User: What chemical problem does this site pose for a nanobody? The target is the Syf1-like N-terminal HAT-repeats domain-containing protein, a pre-mRNA-splicing factor from Protostomia.

Target sequence: MPRIWLDNCEFLMSQGLITRTRRTFDRALRALPITQHPRIWPLYIKFVRMYDLKETAVRVYRRYLKVRWHRIGSLDFRV

Starting nanobody: QVQLVESGGGSAQPGGSLRLSCAVSGSTIAIKYRGWFRQAPGKQRELVARIRVFIDTENYADSVKGRFTISRDNGWNTVYLQSNSLKPEDSAVYYCNVRKYGSSPDDYYDYWGQGTQVTVSS

Predicted starting complex, target first:
Amino acid sequence: MPRIWLDNCEFLMSQGLITRTRRTFDRALRALPITQHPRIWPLYIKFVRMYDLKETAVRVYRRYLKVRWHRIGSLDFRV
Amino acid sequence: QVQLVESGGGSAQPGGSLRLSCAVSGSTIAIKYRGWFRQAPGKQRELVARIRVFIDTENYADSVKGRFTISRDNGWNTVYLQSNSLKPEDSAVYYCNVRKYGSSPDDYYDYWGQGTQVTVSS
């Protein structure tokens, strides 16, 4: 369920565990059907912005654009 | 440490409105919830409204749904409670609250303001 993954990611974010948080987001996207990915992406993008992860941001936005064409206007690549 | 400064309390007539504000300063990392609780004399402190900060979702007590609205500024410096259609049973001390994640997933730390009195005439 996306909620369980999101709760875990929020906790890991709160603890500053950047690598573990990123891997957990990636696991959530692999484990969940693509129809549930819109539940994950908003928090993943917040995580990337919060920790200024430029390389991760590029990869996240590329995947996000592939999956969510209709919401392109919500992407922000600024630091 | 988190510091909370409340404002906007006072007296109102039934059907009136008050807008409560809560400014936060200090460390804002690891905040899970920002919200408002209230406590009437002889009663337990109860949730009024809160926002889950990371996902920006709102929860309201059933007794205030449709009458109260929680909101915040874009920077999460201030959280507001717009309290409309006030009733005498809304009279209480209103506390601003921050709940931060603790050191494990089930832990948390609560921080409280000093409280602001809301009194609705009967």
């Amino acid at each position: 369920m996306p909620r369980i993954w999101l709760d875990n990611c929020e906790f890991l974010m709160s603890q500053g565990l950047i690598t573990r948080t990123r891997r957990t987001f990636d696991r959530a996207l692999r484990a969940l059907p693509i129809t549930q990915h819109p539940r994950i992406w908003p928090l993943y993008i917040k995580f990337v912005r919060m920790y200024d992860l430029k390389e991760t941001a590029v990869r996240v936005y590329r995947r996000y654009l592939k999956v969510r064409w209709h919401r392109i206007g919500s992407l922000d690549f600024r630091v | 440490q988190v510091q909370l400064v409340e404002s906007g309390g006072g007296s109102a007539q039934p059907g009136g409105s008050l807008r409560l504000s809560c400014a936060v300063s200090g460390s804002t990392i690891a905040i899970k919830y920002r919200g408002w609780f209230r406590q009437a004399p002889g009663k337990q402190r109860e949730l009024v409204a809160r926002i889950r900060v990371f996902i920006d979702t709102e929860n309201y007590a059933d007794s205030v749904k449709g009458r109260f609205t929680i909101s915040r500024d874009n920077g999460w410096n201030t959280v507001y409670l717009q309290s409309n259609s006030l009733k005498p049973e809304d009279s209480a001390v209103y506390y601003c609250n921050v709940r931060k994640y603790g050191s494990s997933p089930d832990d948390y730390y609560d921080y409280w303001g000093q409280g602001t009195q809301v009194t609705v005439s009967s």

Model: The site is helical and chemically mixed. The target's acidic Asp7 and Glu10 and basic Arg3 and Lys46 lie among nonpolar residues such as Phe11, Met13 and Leu43, so a binder must cover greasy surface without leaving buried charges unpaired. The structures and binding effects here all come from computation, with no laboratory measurement behind them. Numbering is sequential along each chain, rather than by an antibody scheme.

User: What does F54V do in CDR2?

Model: Predicted binding is greatly improved. The starting nanobody has no reliable placement on the target, whereas this design settles with Val54 against the target's Glu10, Met13 and Ser14. A compact side chain probably fits where the phenyl ring is too bulky. This design becomes the reference.

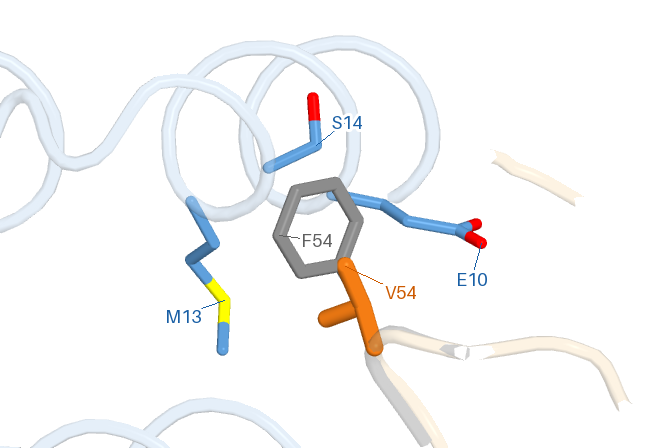
F54V beside target Glu10, Met13 and Ser14, with the old side chain gray, the new one orange and target residues blue. Each close-up shows one of several predicted models, with close polar atoms joined by dashes; the description keeps to bonds found in a majority of the models.

User: And Y101Q in CDR3?

Model: It is predicted to bind far more weakly. The reference's Tyr101 hydrogen-bonds to the target's Glu10 and rests against Phe11 and Ser14; with glutamine, no dependable pose emerges. Glutamine can form hydrogen bonds but lacks a broad, flat face, which suggests that the ring matters. Tyr101 stays.

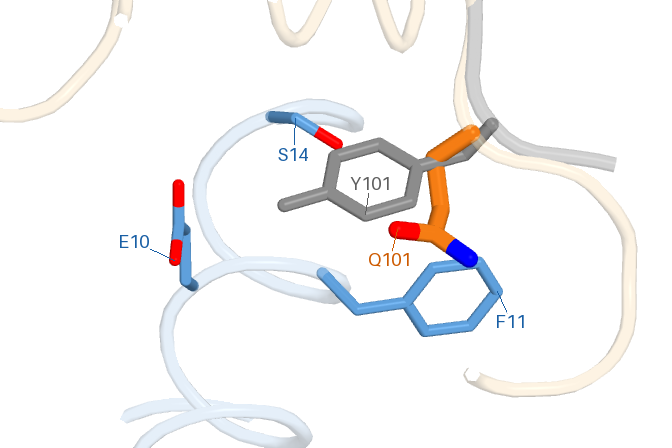
Y101Q with target Glu10, Phe11 and Ser14.

User: What about S104G, in the same loop?

Model: Predicted binding is essentially unchanged. Serine and glycine both only graze the target's Phe11, so the serine hydroxyl appears to contribute little. The reference remains as it is.

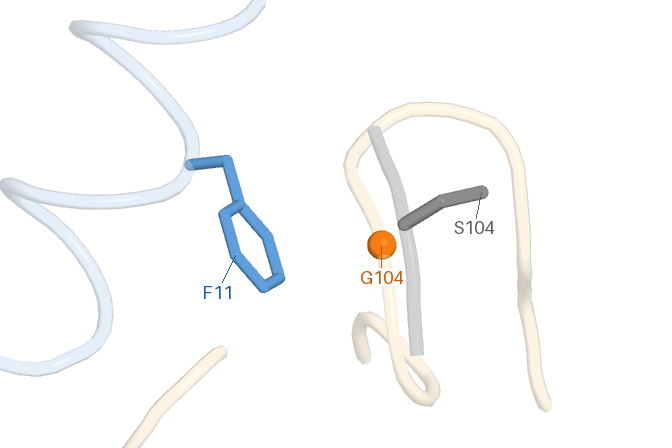
S104G near target Phe11.

User: How does Y101N fare?

Model: It underperforms badly in silico. Tyrosine's hydrogen bond to the target's Glu10 and its contact with Phe11 and Ser14 give way to an uncertain pose. Asparagine, like glutamine, is a polar amide that probably cannot cover this surface, and it is not adopted.

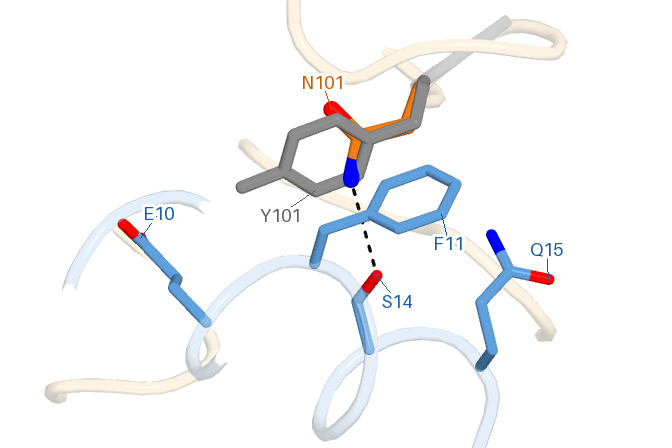
Y101N with target Glu10, Phe11, Ser14 and Gln15.

User: What happens with Y101F+S104G+D106Y, all in CDR3?

Model: The combination is predicted to bind more tightly. Phe101 gives up the hydrogen bond to the target's Glu10 but lies against Glu10, Phe11 and Ser14, while Gly104 still just brushes Phe11. Asp106 sits close to the like charge of the target's Asp7; Tyr106 instead leans on that residue and hydrogen-bonds to it.

Elsewhere, the binder's Arg52 gains a salt bridge to Asp7, its Ile55 trades Glu10 for Leu43, and its Ile29 loses Gln15. Relief of charge repulsion is a plausible explanation, though the credit cannot be assigned to a single mutation. All three enter the new reference.

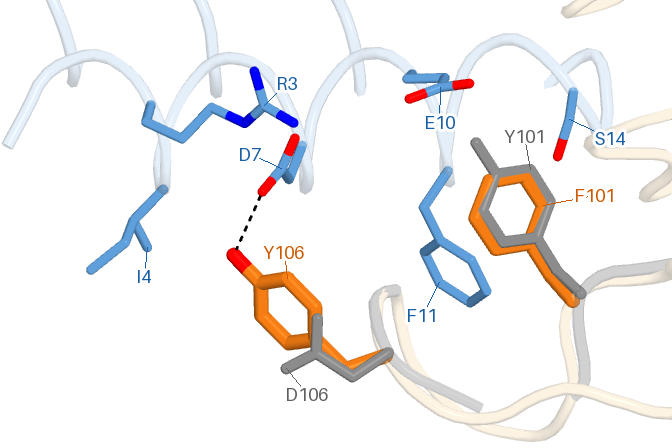
Y101F and D106Y with target Asp7, Glu10, Phe11 and Ser14.

User: What is the effect of G104W?

Model: Tryptophan is predicted to impair binding severely. Gly104 hardly meets the target's Phe11, and with the large indole in its place the nanobody cannot be positioned reliably. Since serine and glycine are both tolerated, the loop probably has room only for something small. Gly104 is kept.

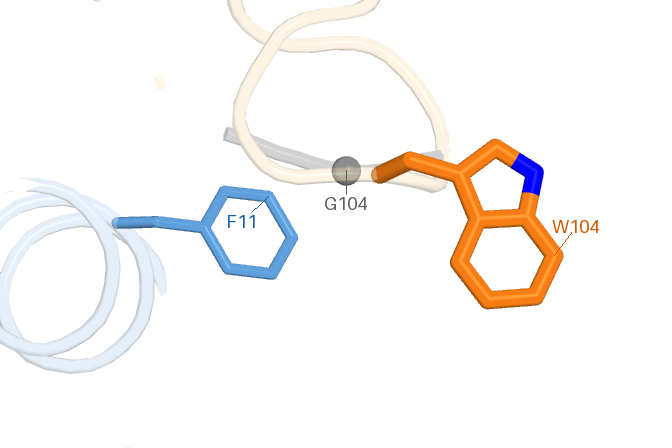
G104W near target Phe11.

User: And P105F, next door?

Model: Predicted binding is sharply reduced. Yet phenylalanine touches the same target residues as proline, Asp7, Asn8 and Phe11, and the binder's Lys32 and Arg52 gain packing against Glu10. The contacts do not explain the loss. Proline restricts the backbone and may hold CDR3 in shape; it stays in the reference.

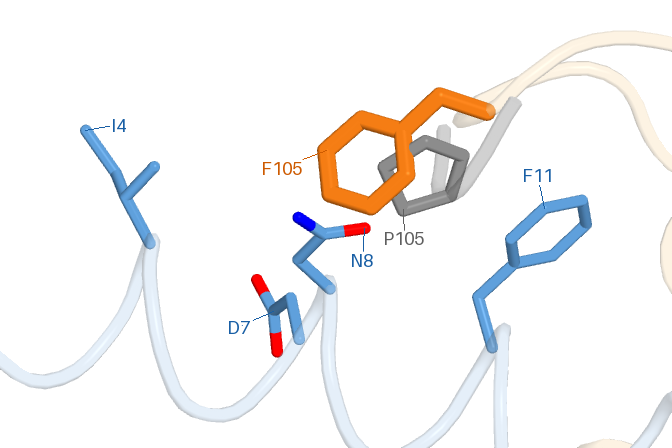
P105F with target Ile4, Asp7, Asn8 and Phe11.

User: How does A30T+F101V+G102V do, spanning CDR1 and CDR3?

Model: This design is predicted to bind much more weakly, and it has no trustworthy pose. In the reference, Ala30 makes a backbone-to-backbone hydrogen bond with the target's Ser14, Phe101 covers Glu10, Phe11 and Ser14, and Gly102 skims Phe11. Losing the ring at 101 fits the earlier pattern, but branched side chains at 30 or 102 could also crowd the interface. None is carried forward.

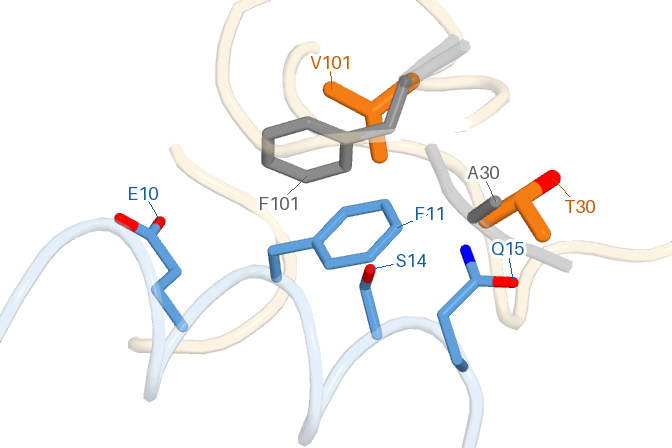
A30T and F101V with target Glu10, Phe11, Ser14 and Gln15.

User: What does Y106F do?

Model: It underperforms the reference in silico. Phenylalanine still rests on the target's Asp7 but cannot hydrogen-bond to it. Because only a hydroxyl is removed, this is good evidence that donating a hydrogen bond to the carboxylate adds something beyond the ring's packing. Tyr106 is retained.

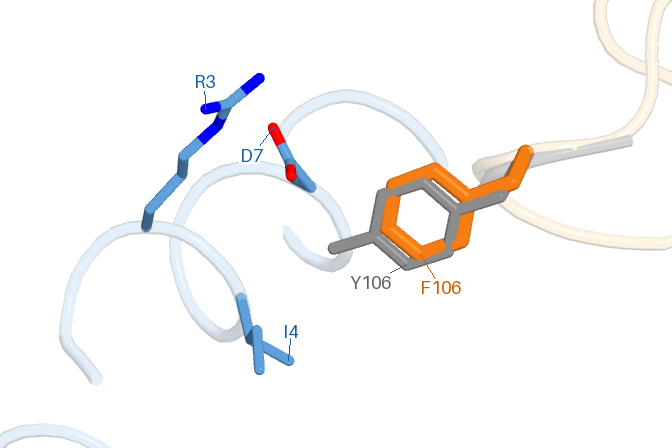
Y106F with target Arg3, Ile4 and Asp7.

User: What about I55K+P105K+Y106V?

Model: Predicted binding is heavily reduced, with no convincing placement on the target. The mutations remove Ile55 from the target's Leu43, Pro105 from Asp7, Asn8 and Phe11, and Tyr106 from its hydrogen bond with Asp7. Two added lysines evidently do not compensate, despite the site's acidic residues. The individual effects cannot be separated, and the reference stands.

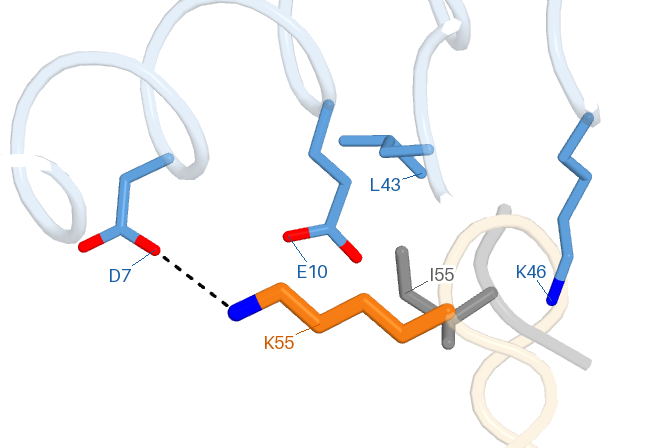
I55K with target Asp7, Glu10, Leu43 and Lys46.

User: And I55D+F101Y+Y106R?

Model: Together they are predicted to impair binding greatly. Some new contacts look attractive: Tyr101 regains its hydrogen bond to the target's Glu10, and Arg106 replaces tyrosine's hydrogen bond to Asp7 with a salt bridge. However, Asp55 touches Lys46 instead of Leu43, the binder's Arg52 loses its own bridge to Asp7, and Val54 gains Leu43 but leaves Ser14. The two arginines may compete for one carboxylate, though Asp55 could equally be responsible. The set is dropped.

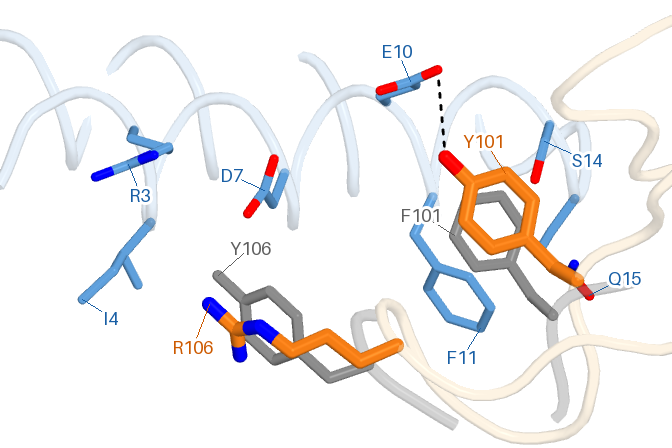
F101Y and Y106R with target Asp7, Glu10, Phe11 and Ser14.

User: How does P105H compare?

Model: Histidine underperforms by a wide margin in silico. Of proline's target partners, Asp7, Asn8 and Phe11, it keeps only Phe11, and the neighboring Tyr106 stops packing against Asp7. The binder's Ile29 picks up Gln15 and its Ile55 picks up Glu10, apparently to little benefit. Both single substitutions at 105 are consistent with a need for proline's compact, rigid ring, so it remains.

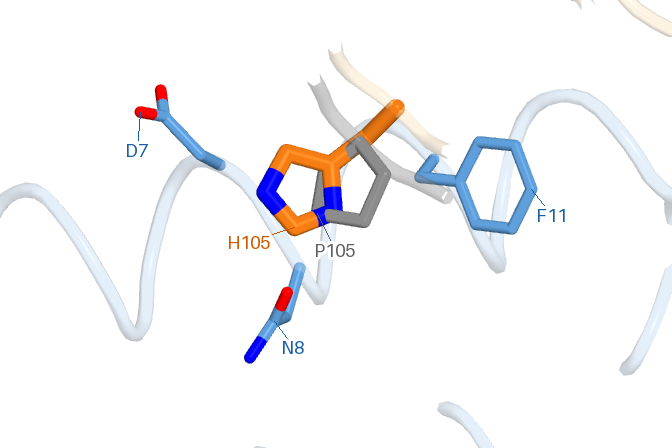
P105H with target Asp7, Asn8 and Phe11.

User: What comes of R52Y+I55D+Y106R?

Model: Far weaker binding is predicted. Arg52, in CDR2, bridges to both Asp7 and Glu10 of the target, whereas Tyr52 makes no lasting contact. Asp55 leaves Leu43 and scarcely reaches Lys46. Arg106 forms a salt bridge with Asp7 and the binder's Lys32 forms one with Glu10, but Ala30 and Val54 both lose their hold on Ser14. Pairing the same acids from other positions seems insufficient, although no one mutation can be blamed. The reference is unchanged.

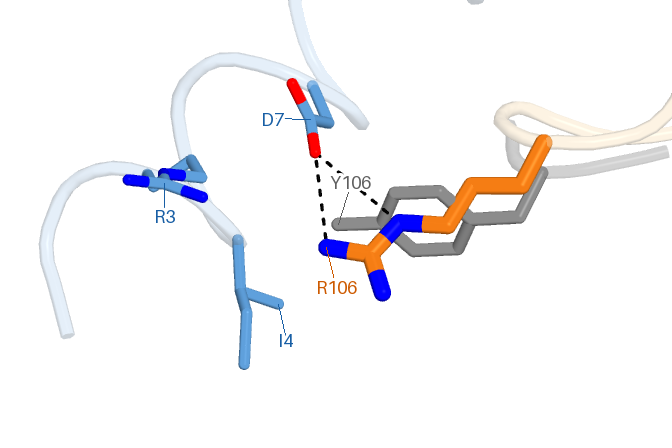
Y106R with target Arg3, Ile4 and Asp7.

User: What does I55Y do in CDR2?

Model: Predicted binding is improved. Isoleucine touches the target's Leu43, while tyrosine keeps that contact and extends to Glu10. Its broad ring probably spans the leucine and the glutamate's nonpolar stem without adding a charge. The design with Tyr55 becomes the reference.

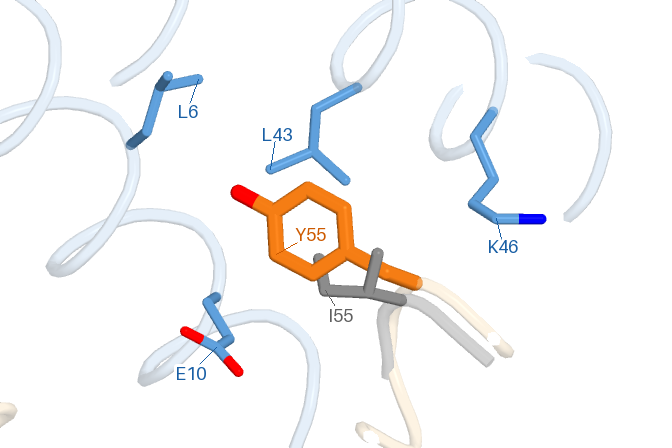
I55Y with target Leu6, Glu10, Leu43 and Lys46.

User: And Y55E?

Model: Glutamate is predicted to impair binding severely. Tyrosine's packing on the target's Glu10 and Leu43 disappears, and the new carboxylate sits close to that of Glu10. Repulsion and lost nonpolar contact probably both count, and a new salt bridge from the binder's Lys32 to Glu10 does not offset them. Tyr55 stays.

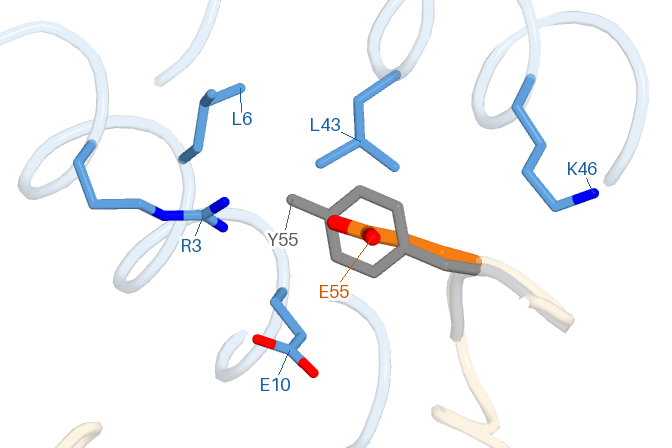
Y55E with target Glu10, Leu43 and Lys46.

User: How does A30G+Y55D+S103R fare, with a mutation in each CDR?

Model: It is predicted to bind more weakly than the reference. Gly30 preserves the backbone hydrogen bond to the target's Ser14, and Arg103, like serine, only brushes Phe11. Asp55 gives up Glu10 and Leu43 for a faint contact with Lys46, while the binder's Arg52 loses its bridge to Asp7 and Val54 slips off Ser14. The acid at 55 is the likeliest cause, though it is not isolated here. None of these is kept.

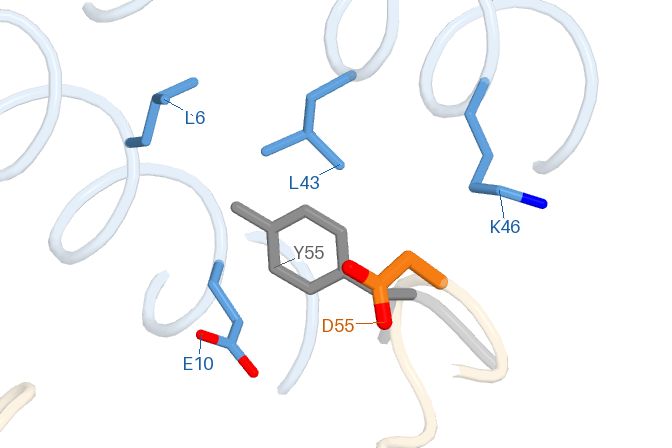
Y55D with target Leu6, Glu10, Leu43 and Lys46.

User: What about A30Y in CDR1?

Model: Predicted binding is strongly reduced. Tyr30 hydrogen-bonds to the target's Glu10 and reaches Met13, Leu43, Lys46 and Met50, but the nanobody shifts and alanine's backbone bond to Ser14 is lost. The binder's Val54 also parts from Ser14, Tyr55 from Glu10 and Pro105 from Asp7. The large ring seems to win its own contacts by displacing the rest of the interface, so Ala30 is retained.

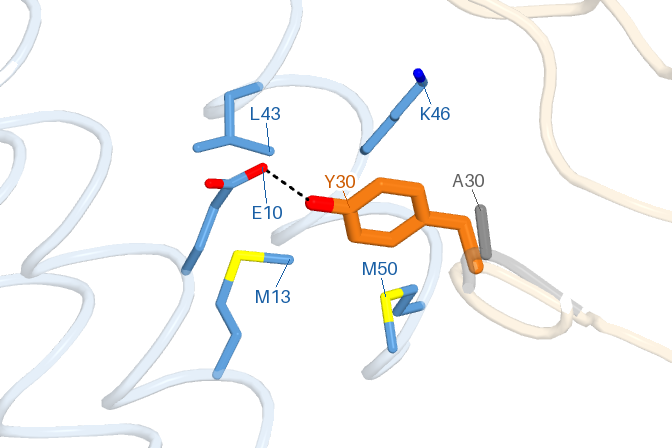
A30Y with target Glu10, Met13, Leu43, Lys46 and Met50.

User: Which design is best overall?

Model: The one carrying F54V+I55Y+Y101F+S104G+D106Y. It far outperforms the starting nanobody in silico, and its interface is predicted with confidence.

Final sequence: QVQLVESGGGSAQPGGSLRLSCAVSGSTIAIKYRGWFRQAPGKQRELVARIRVVYDTENYADSVKGRFTISRDNGWNTVYLQSNSLKPEDSAVYYCNVRKFGSGPYDYYDYWGQGTQVTVSS

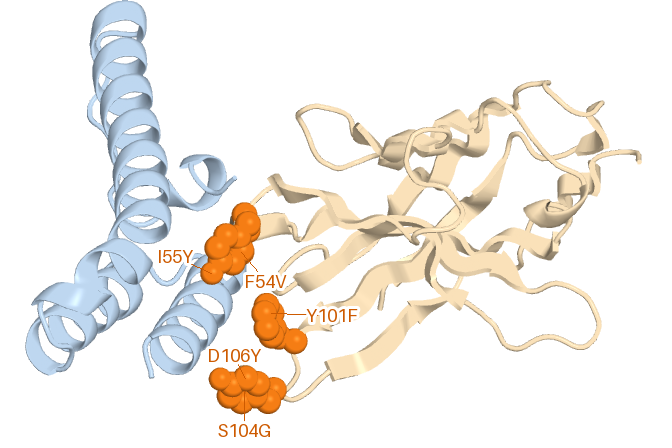
The whole final complex, with the target pale blue, the binder pale orange and side chains that differ from the start as orange spheres.

User: So what does this target want from a binder?

Model: The predictions favor a close fit along the target helix running from Asp7 to Gln15. In CDR2, that means Arg52 pairing with both Asp7 and Glu10, a compact valine at 54 against Glu10, Met13 and Ser14, and tyrosine at 55 spanning Glu10 and Leu43.

In CDR3, they favor an aromatic ring at 101 over Phe11 and Ser14, a small residue at 104, proline at 105 against Asp7, Asn8 and Phe11, and tyrosine at 106 donating a hydrogen bond to Asp7. In CDR1, a small residue at 30 lets the backbone bond to Ser14. Ile29 on Gln15 and Lys32 on Glu10 complete the modelled interface, though neither is varied.

The predictions argue against acids at 55 or 106, next to the target's carboxylates, against polar amides at 101, and against bulky rings at 30, 54 or 104. They also discourage replacing Pro105, or chasing a new salt bridge at the expense of contacts already in place.